# Reading the interface between a minibinder and a pyridoxamine 5'-phosphate oxidase domain protein

The surface covered by this binder is built mainly from β-strands, bordered by loops and parts of helices. It mixes nonpolar side chains with exposed backbone groups and several positively charged residues. It belongs to the target, a pyridoxamine 5'-phosphate oxidase N-terminal domain-containing protein, of which the sequence here may be a single domain.

Target sequence: MLTDDALSFLREYHLATLSTVGRSGRVHAVPVGFTYEDGVVRVIGSRGTQKFVNAERSGRASICSVDGAQWISFEGPARVSDDPEAVAHAVELYAARYRQPRPNPDRVVLEMTVEKILGSASFRG

Starting minibinder, 89 residues: SLSDYVQVFAAARRNEESGEIFAFIVVSNPNLNILYNSMKKLDESDAEEAFKKLLKSIEKLSKKAKDASFSYDEKEGARSVDLLVPIKH

Structure prediction before any mutation:
Amino acid sequence: MLTDDALSFLREYHLATLSTVGRSGRVHAVPVGFTYEDGVVRVIGSRGTQKFVNAERSGRASICSVDGAQWISFEGPARVSDDPEAVAHAVELYAARYRQPRPNPDRVVLEMTVEKILGSASFRG
Amino acid sequence: SLSDYVQVFAAARRNEESGEIFAFIVVSNPNLNILYNSMKKLDESDAEEAFKKLLKSIEKLSKKAKDASFSYDEKEGARSVDLLVPIKH
Repeated sequence: MLTDDALSFLREYHLATLSTVGRSGRVHAVPVGFTYEDGVVRVIGSRGTQKFVNAERSGRASICSVDGAQWISFEGPARVSDDPEAVAHAVELYAARYRQPRPNPDRVVLEMTVEKILGSASFRG
Repeated sequence: SLSDYVQVFAAARRNEESGEIFAFIVVSNPNLNILYNSMKKLDESDAEEAFKKLLKSIEKLSKKAKDASFSYDEKEGARSVDLLVPIKH
């Protein structure tokens, strides 16, 4: 269960490390923006990049956002969608948290159904 | 066989959407069990220097690694190293 401090952190400007598993079983990681809504983590980005290739193959992802001693981590099943409505929704959430993203005709969205939440003490209820 | 190792991924990478550059380290074992994560925002001019500093910070681990893979991802503008380090029992 997320505390009010965790919900505030998730509204503030904090990027995260998105980790996914490649064909070899090795982790690939990139810095991303992300949003959290109703048990779903969303990450927007470009079609065909390694994070999305990996997530589609493995069906899972892990994301960790760190600011000093405060951190939160989410893990769960993940899928990648190019559905225009899903992408538009993710962009709206991204823009509300960060800023309007640059135009990107190749944009897709990773959607993670959160199964596991870890975090620093103030974020764990 | 990967259960005998931890994976260390260290990179200086540009975030695709914001344009900001970050230095970060992820240590994991198989199945995305993340053991350690650090991330630091960089001044936008110096991903190369940040990557060199990252390499120094993991130098002892890289000497122990069974395998090390260095890469440059032109599409994402990133330099990274991926180490496979044996677990001591």

All structures and all shifts in binding described here are computational predictions, and none has been checked by experiment. Each variant is made from the best design so far, called the incumbent, and is compared with it. Replacements always refer to the binder.

## The first strand and the fringes of the interface

With A78Q, predicted affinity decreases. Ala78, in the binder's fifth strand, has no stable contact with the target, and the glutamine variant cannot be placed reliably, so contacts do not explain the loss. The starting design remains the incumbent.

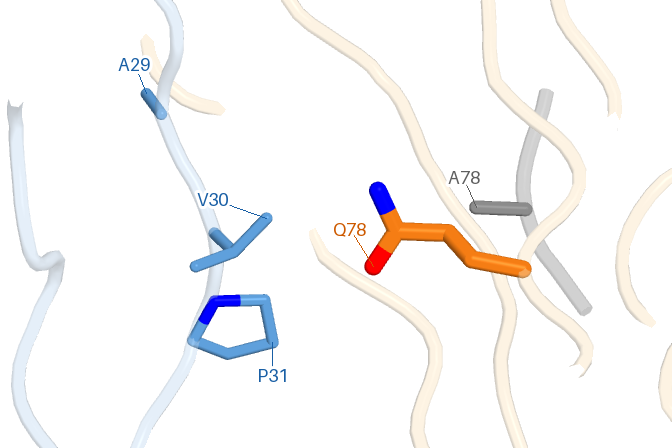
A78Q near target Ala29, Val30 and Pro31, with the old side chain in gray, the new one in orange and target residues in blue. Each close-up shows one of several predicted models, with close polar atoms joined by dashes; only those that persist from model to model count as bonds in the text.

N15E makes the modelled interaction much stronger. In the binder's first strand, Asn15 rests against target Leu15 and hydrogen-bonds to the backbone of target Pro31. Glu15 gives up that bond but lies along target Leu15, Pro31 and Val32, while binder Leu84 gains contact with target Arg26. Glutamate's extra methylene probably lets it cover more of this nonpolar patch. This variant becomes the incumbent.

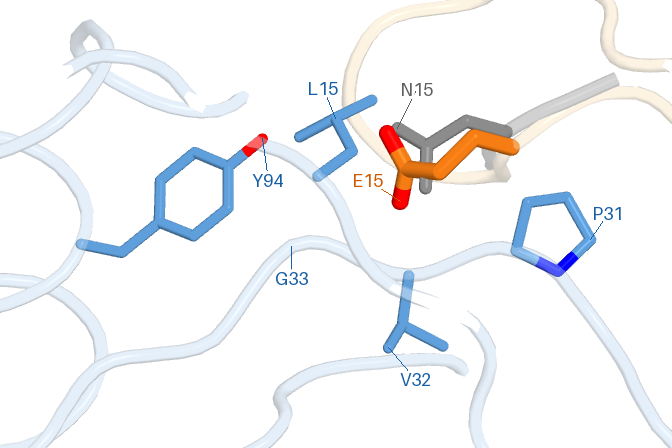
N15E with target Leu15, Pro31, Val32, Gly33 and Tyr94.

S69T leaves predicted affinity essentially unchanged. Neither serine nor threonine at this fourth-strand position engages the target consistently, so the added methyl group appears to have little to act on. The replacement is not kept.

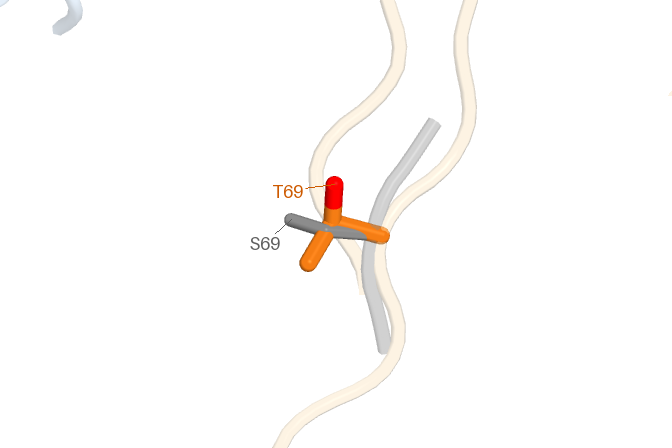
S69T, with no target residue near enough to be drawn.

## Around target Arg26 and Pro31

Together, I34Y and D82H are expected to reduce affinity sharply. Binder loop residue Ile34 only grazes target Ser19 and Ser62, and tyrosine finds no lasting contact. In the fifth strand, binder Asp82 forms a salt bridge with target Arg26; histidine still touches and hydrogen-bonds to that arginine, but lacks the negative charge. Losing the charge pair is a plausible cause, although the replacements are not separated and some packing elsewhere also disappears. Both are discarded.

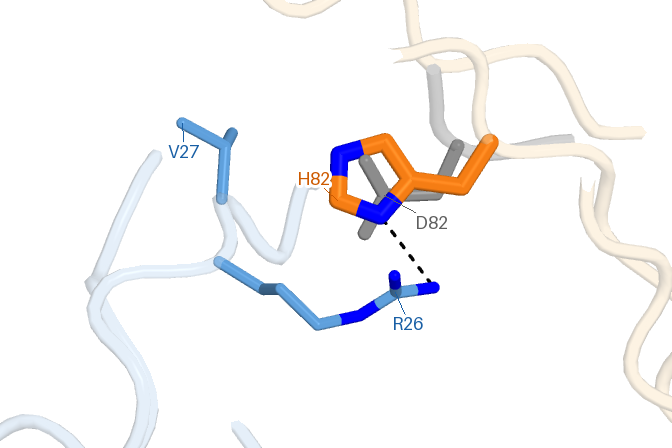
D82H beside target Arg26 and Val27.

Predicted affinity falls steeply for E15S with K75Y. In the incumbent, Glu15 covers target Leu15, Pro31 and Val32, whereas fourth-strand Lys75 merely brushes target Gly48. The variant has no dependable bound structure. Serine is probably too short to do the glutamate's job, though the tyrosine may contribute to the loss. The incumbent stays.

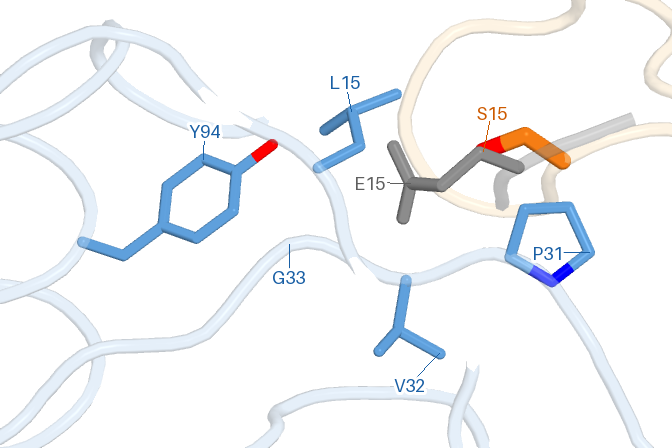
E15S with target Leu15, Pro31, Val32, Gly33 and Tyr94.

When E15F is paired with E20M, the modelled interaction gets much weaker. The pair removes both Glu15 and the binder's second-strand Glu20, which hydrogen-bonds to target Tyr13, and the new contacts are uncertain. A rigid ring may fit poorly where flexible glutamate lies, and methionine is a poor hydrogen-bonding substitute. Either could be responsible, and neither is carried forward.

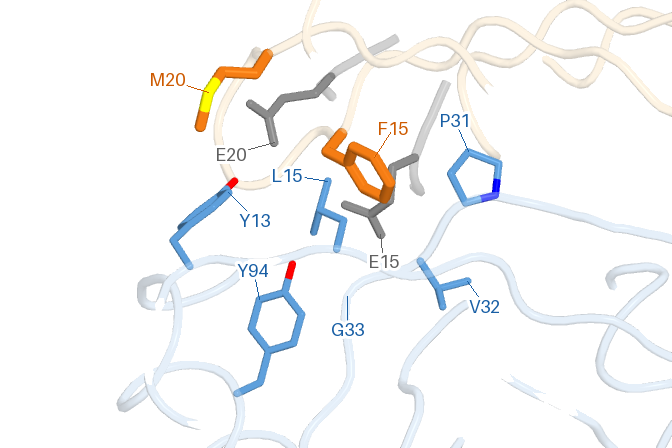
E15F and E20M with target Tyr13, Leu15, Pro31, Val32 and Tyr94.

The variant carrying F9V and M39T has lower predicted affinity. Phe9, in the binder's first strand, lies against target His28 and Ala29, and third-strand Met39 reaches target Leu15, Ala16 and Pro31. Valine only skims target Val27 and Ala29, as threonine does Thr17 and Val66. These shorter, branched side chains seem unable to span the gap, though their separate effects are unknown. The incumbent is unchanged.

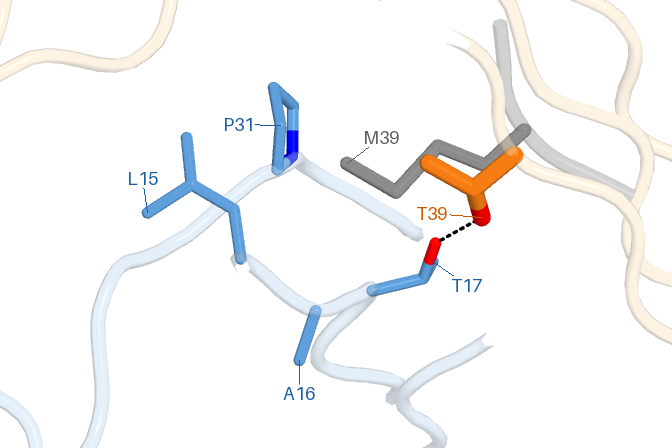
M39T with target Leu15, Ala16, Thr17 and Pro31.

## The binder's loops and neighbouring strands

E16L brings a large decrease in predicted affinity. From a binder loop, Glu16 fits against target Gly45 and Ser46, hydrogen-bonds to the serine's backbone and side chain, and forms a salt bridge with target Lys51. The leucine variant cannot be positioned with confidence. A hydrocarbon side chain can supply none of those polar interactions, which likely accounts for the result. Glu16 is retained.

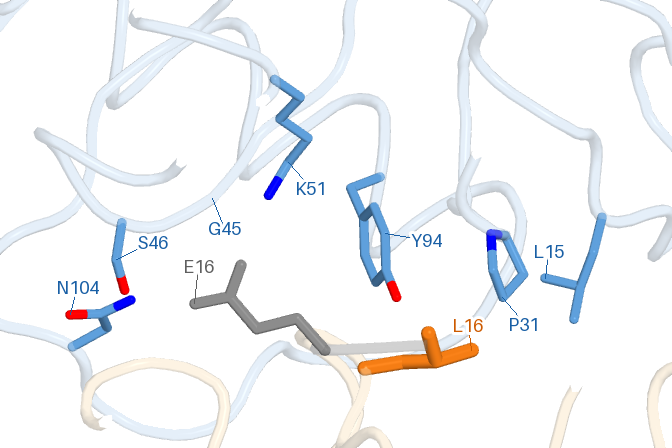
E16L among target residues including Gly45, Ser46, Lys51 and Tyr94.

A78Q, now made alongside Glu15, is expected to reduce affinity greatly. Neither side chain at position 78 holds a steady contact. Elsewhere, binder Phe9 loses target His28 and binder Asp67 loses its salt bridge to target Arg26, while binder Val26 and Ser71 pick up target Thr17 and Arg26, respectively. The effect may be indirect, but these exchanges do not clearly explain its size. The variant is set aside.

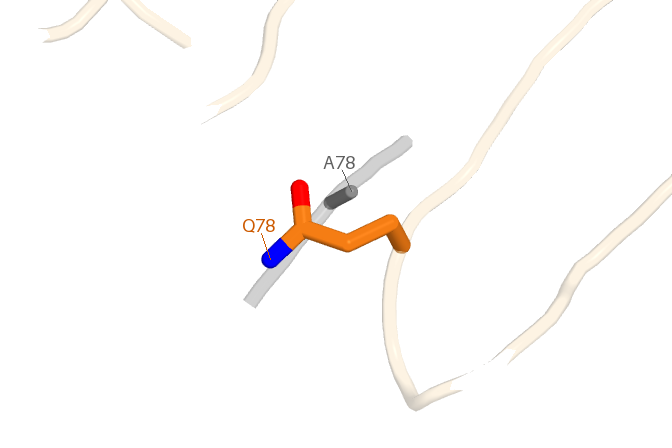
A78Q, with no target residue within drawing distance.

With R13G, the modelled interaction gets weaker. Arg13, in the binder's first strand, leans on target Val30 and Pro31, while glycine hardly reaches Pro31. Binder Glu15 and Glu17 gain hydrogen bonds, but binder Asn37 stops packing against target Thr17. In this setting, the new bonds apparently do not make up for the lost packing, and the incumbent stands.

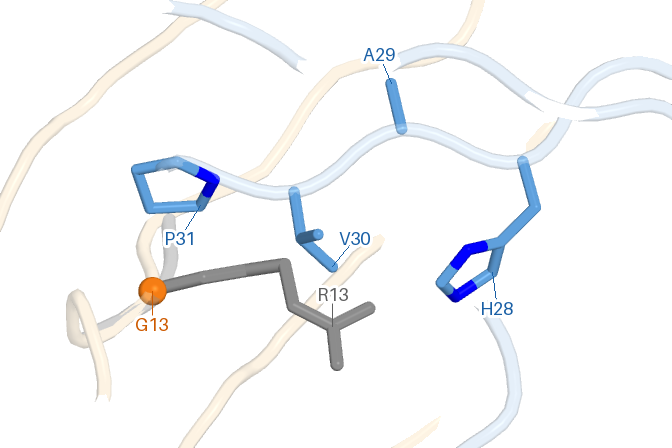
R13G with target His28, Ala29, Val30 and Pro31.

Combining P30L with A78Q increases predicted affinity. Binder loop residue Pro30 scarcely meets target Gly25, whereas leucine settles against it, and neighbouring binder Asn31 gains a backbone-to-backbone hydrogen bond with the same glycine. Gln78 still has no stable partner, and some contacts disappear, including the salt bridge from binder Asp67 to target Arg26. Because A78Q alone is unfavourable on the same incumbent, the benefit points to P30L, perhaps because removing proline's ring frees the loop. Both replacements enter the new incumbent.

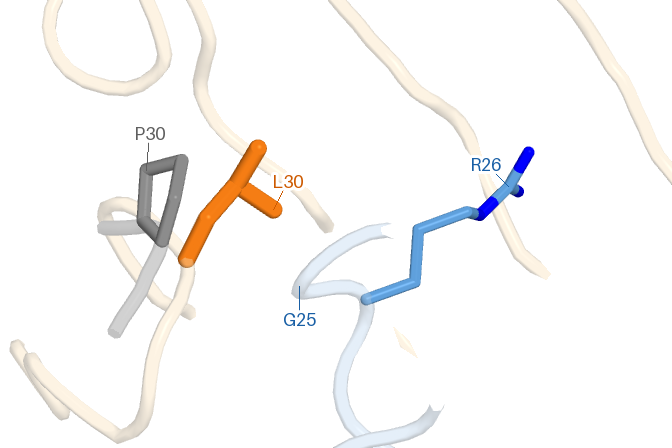
P30L beside target Gly25 and Arg26.

F9M with S18Y weakens the modelled interaction considerably. Binder Phe9 offers a flat ring to the target's strand surface, and loop residue Ser18 sits at the margin of target Tyr13, Leu15 and Tyr94. No trustworthy arrangement emerges for the variant. Tyrosine may crowd the space around position 18, or methionine may replace the ring poorly. Neither is adopted.

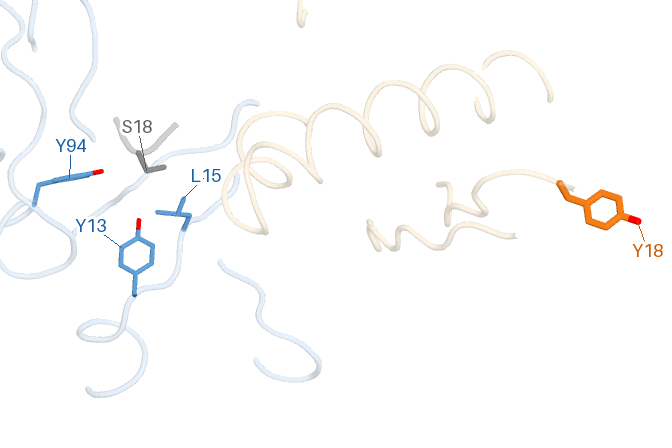
S18Y, with the variant laid onto the earlier design's pose, near target Tyr13, Leu15 and Tyr94.

## Across the target's strands

For L32Y, predicted affinity drops sharply. Binder loop residue Leu32 nestles among target Ser19, Thr20, Val21, Arg60 and Ala61. Tyrosine keeps most of this packing and adds hydrogen bonds to target Ser58 and the backbones of Val21 and Arg60. Among other shifts, however, binder Asn31 loses its bond to target Gly25, and binder Glu76 loses contact with target Thr49. The larger ring may disturb how the binder sits, so extra hydrogen bonds need not mean a better design. Leu32 stays.

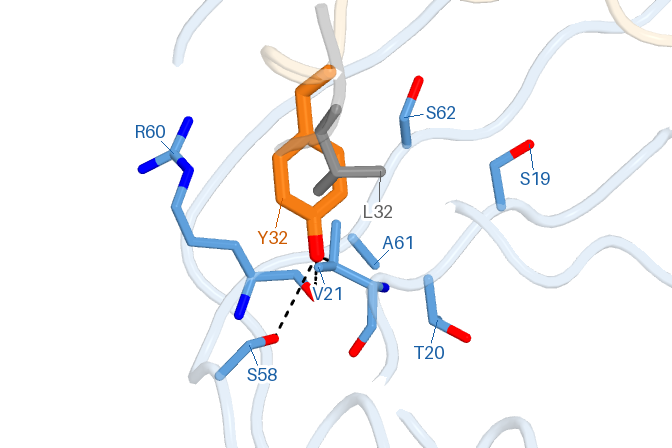
L32Y with target Ser19, Thr20, Val21, Ser58, Arg60, Ala61 and Ser62.

Q7T and F24E together are expected to reduce affinity severely. In the binder's first strand, Gln7 touches target Arg26 and Val27 and hydrogen-bonds to the Val27 backbone. Second-strand Phe24 covers target Thr17, Ala29, Val30 and Pro31. The variant's placement is unresolved, but a charge on this largely nonpolar patch is probably costly, and threonine may fall short of glutamine's backbone partner. The pair is rejected.

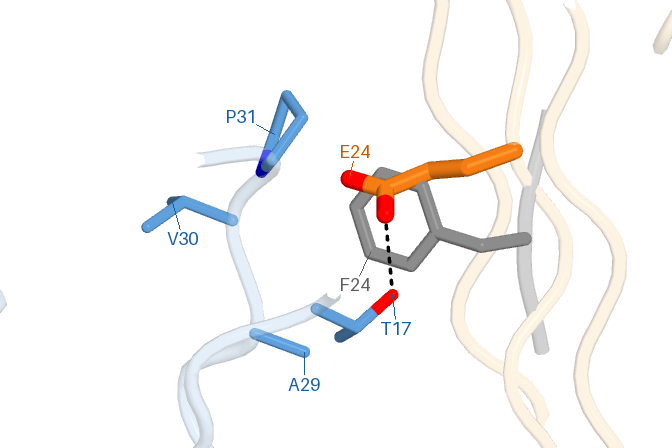
F24E with target Thr17, Ala29, Val30 and Pro31.

When R13G is made on the incumbent containing Leu30 and Gln78, predicted affinity increases. Here binder Arg13 hydrogen-bonds to target His28 and the Ala29 backbone and rests on Pro31; glycine again keeps only a faint touch on Pro31. This time binder Gln78 takes over bonding to the target Ala29 backbone, and binder Glu76 gains a salt bridge with target Lys51. Removing arginine may make room for glutamine, whose side-chain chemistry the earlier Ala78 lacks, which would explain the opposite outcomes of R13G. This variant becomes the incumbent.

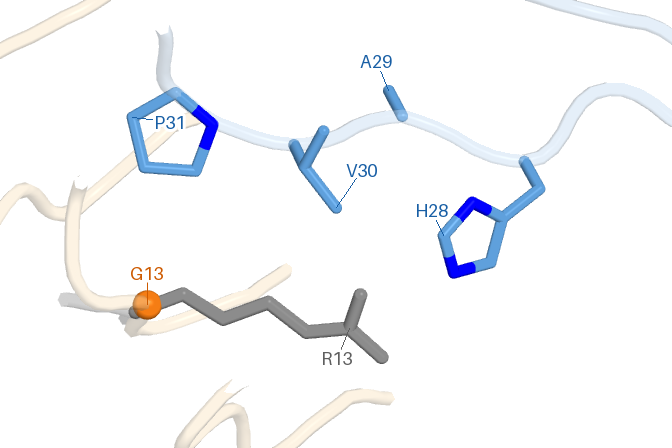
R13G beside target His28, Ala29, Val30 and Pro31.

## The edge at target Arg26 and Val27

With N29D and S69T, the modelled interaction gets stronger. Binder loop residue Asn29 has no persistent contact, and aspartate only brushes target Val27. Thr69, unlike the serine it replaces, hydrogen-bonds to target Arg26 through both backbone and side chain. Binder Val26 and Leu32 gain packing, while Leu30 and Asn31 let go of target Gly25. The interface seems to resettle favourably, but S69T alone is neutral on an earlier incumbent and N29D is never tested alone, so neither can take sole credit. Both are carried forward.

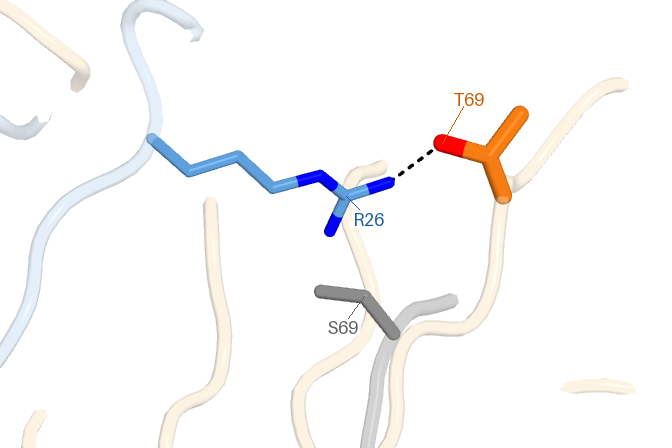
S69T beside target Arg26, with the old binder laid onto the new pose.

S28A with L84F lowers predicted affinity. At second-strand position 28, serine and alanine alike just graze target Val27, and at fifth-strand position 84, leucine and phenylalanine both lie against target Arg26. Binder Thr69 loses its backbone hydrogen bond to that arginine, and binder Leu32 loses target Arg60. The bulkier ring may nudge Arg26, although S28A cannot be excluded. The incumbent is kept.

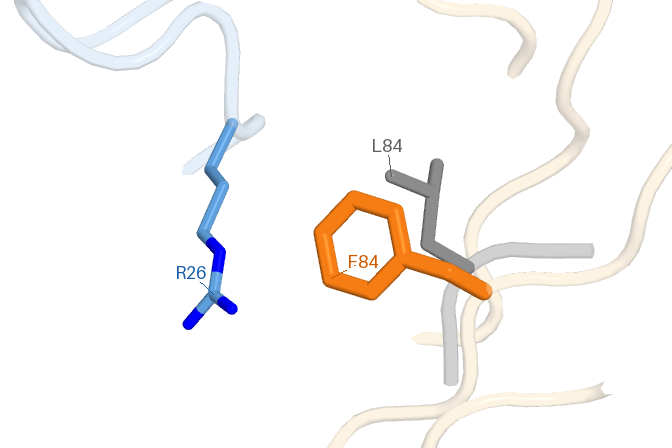
L84F beside target Arg26.

## The interface as a whole

The best design overall carries R13G, N15E, N29D, P30L, S69T and A78Q. Its predicted affinity is far higher than that of the start, and its interface is modelled with confidence.

Final sequence: SLSDYVQVFAAAGREEESGEIFAFIVVSDLNLNILYNSMKKLDESDAEEAFKKLLKSIEKLSKKAKDATFSYDEKEGQRSVDLLVPIKH

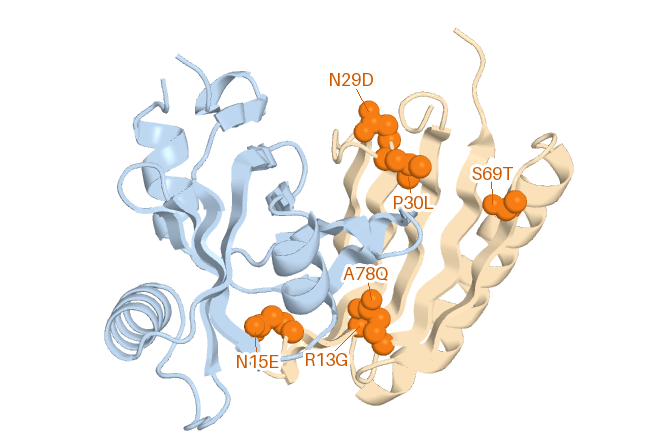
The whole final complex, with the target in pale blue, the binder in pale orange and side chains that differ from the start as orange spheres.

Against this target, the predictions favor a nonpolar centre of substantial side chains: binder Phe9, Phe22, Phe24 and Met39 cover the surface around target Leu15, Ala29 and Pro31. Leucine is preferred to tyrosine at binder position 32, beside target Val21 and Arg60.

Next to that centre, they favor glutamates. Binder Glu15 combines packing with hydrogen bonds to target Gly33 and Tyr94, while binder Glu16, Glu17 and Glu20 pair with target Lys51, Arg107 and Tyr13, respectively. Target Arg26 is suited by an acid at binder position 82, a hydrogen-bonding threonine at 69 and a leucine at 84. Binder Gln7 and Gln78 reach exposed target backbone, the latter when position 13 is glycine, so Gly13 and Gln78 are best considered together.

Although several of these lessons rest on paired replacements, the predictions argue against shrinking or charging the nonpolar centre, removing the acids that meet the target's basic residues, and adding aromatic bulk at binder positions 15, 18, 32 or 84.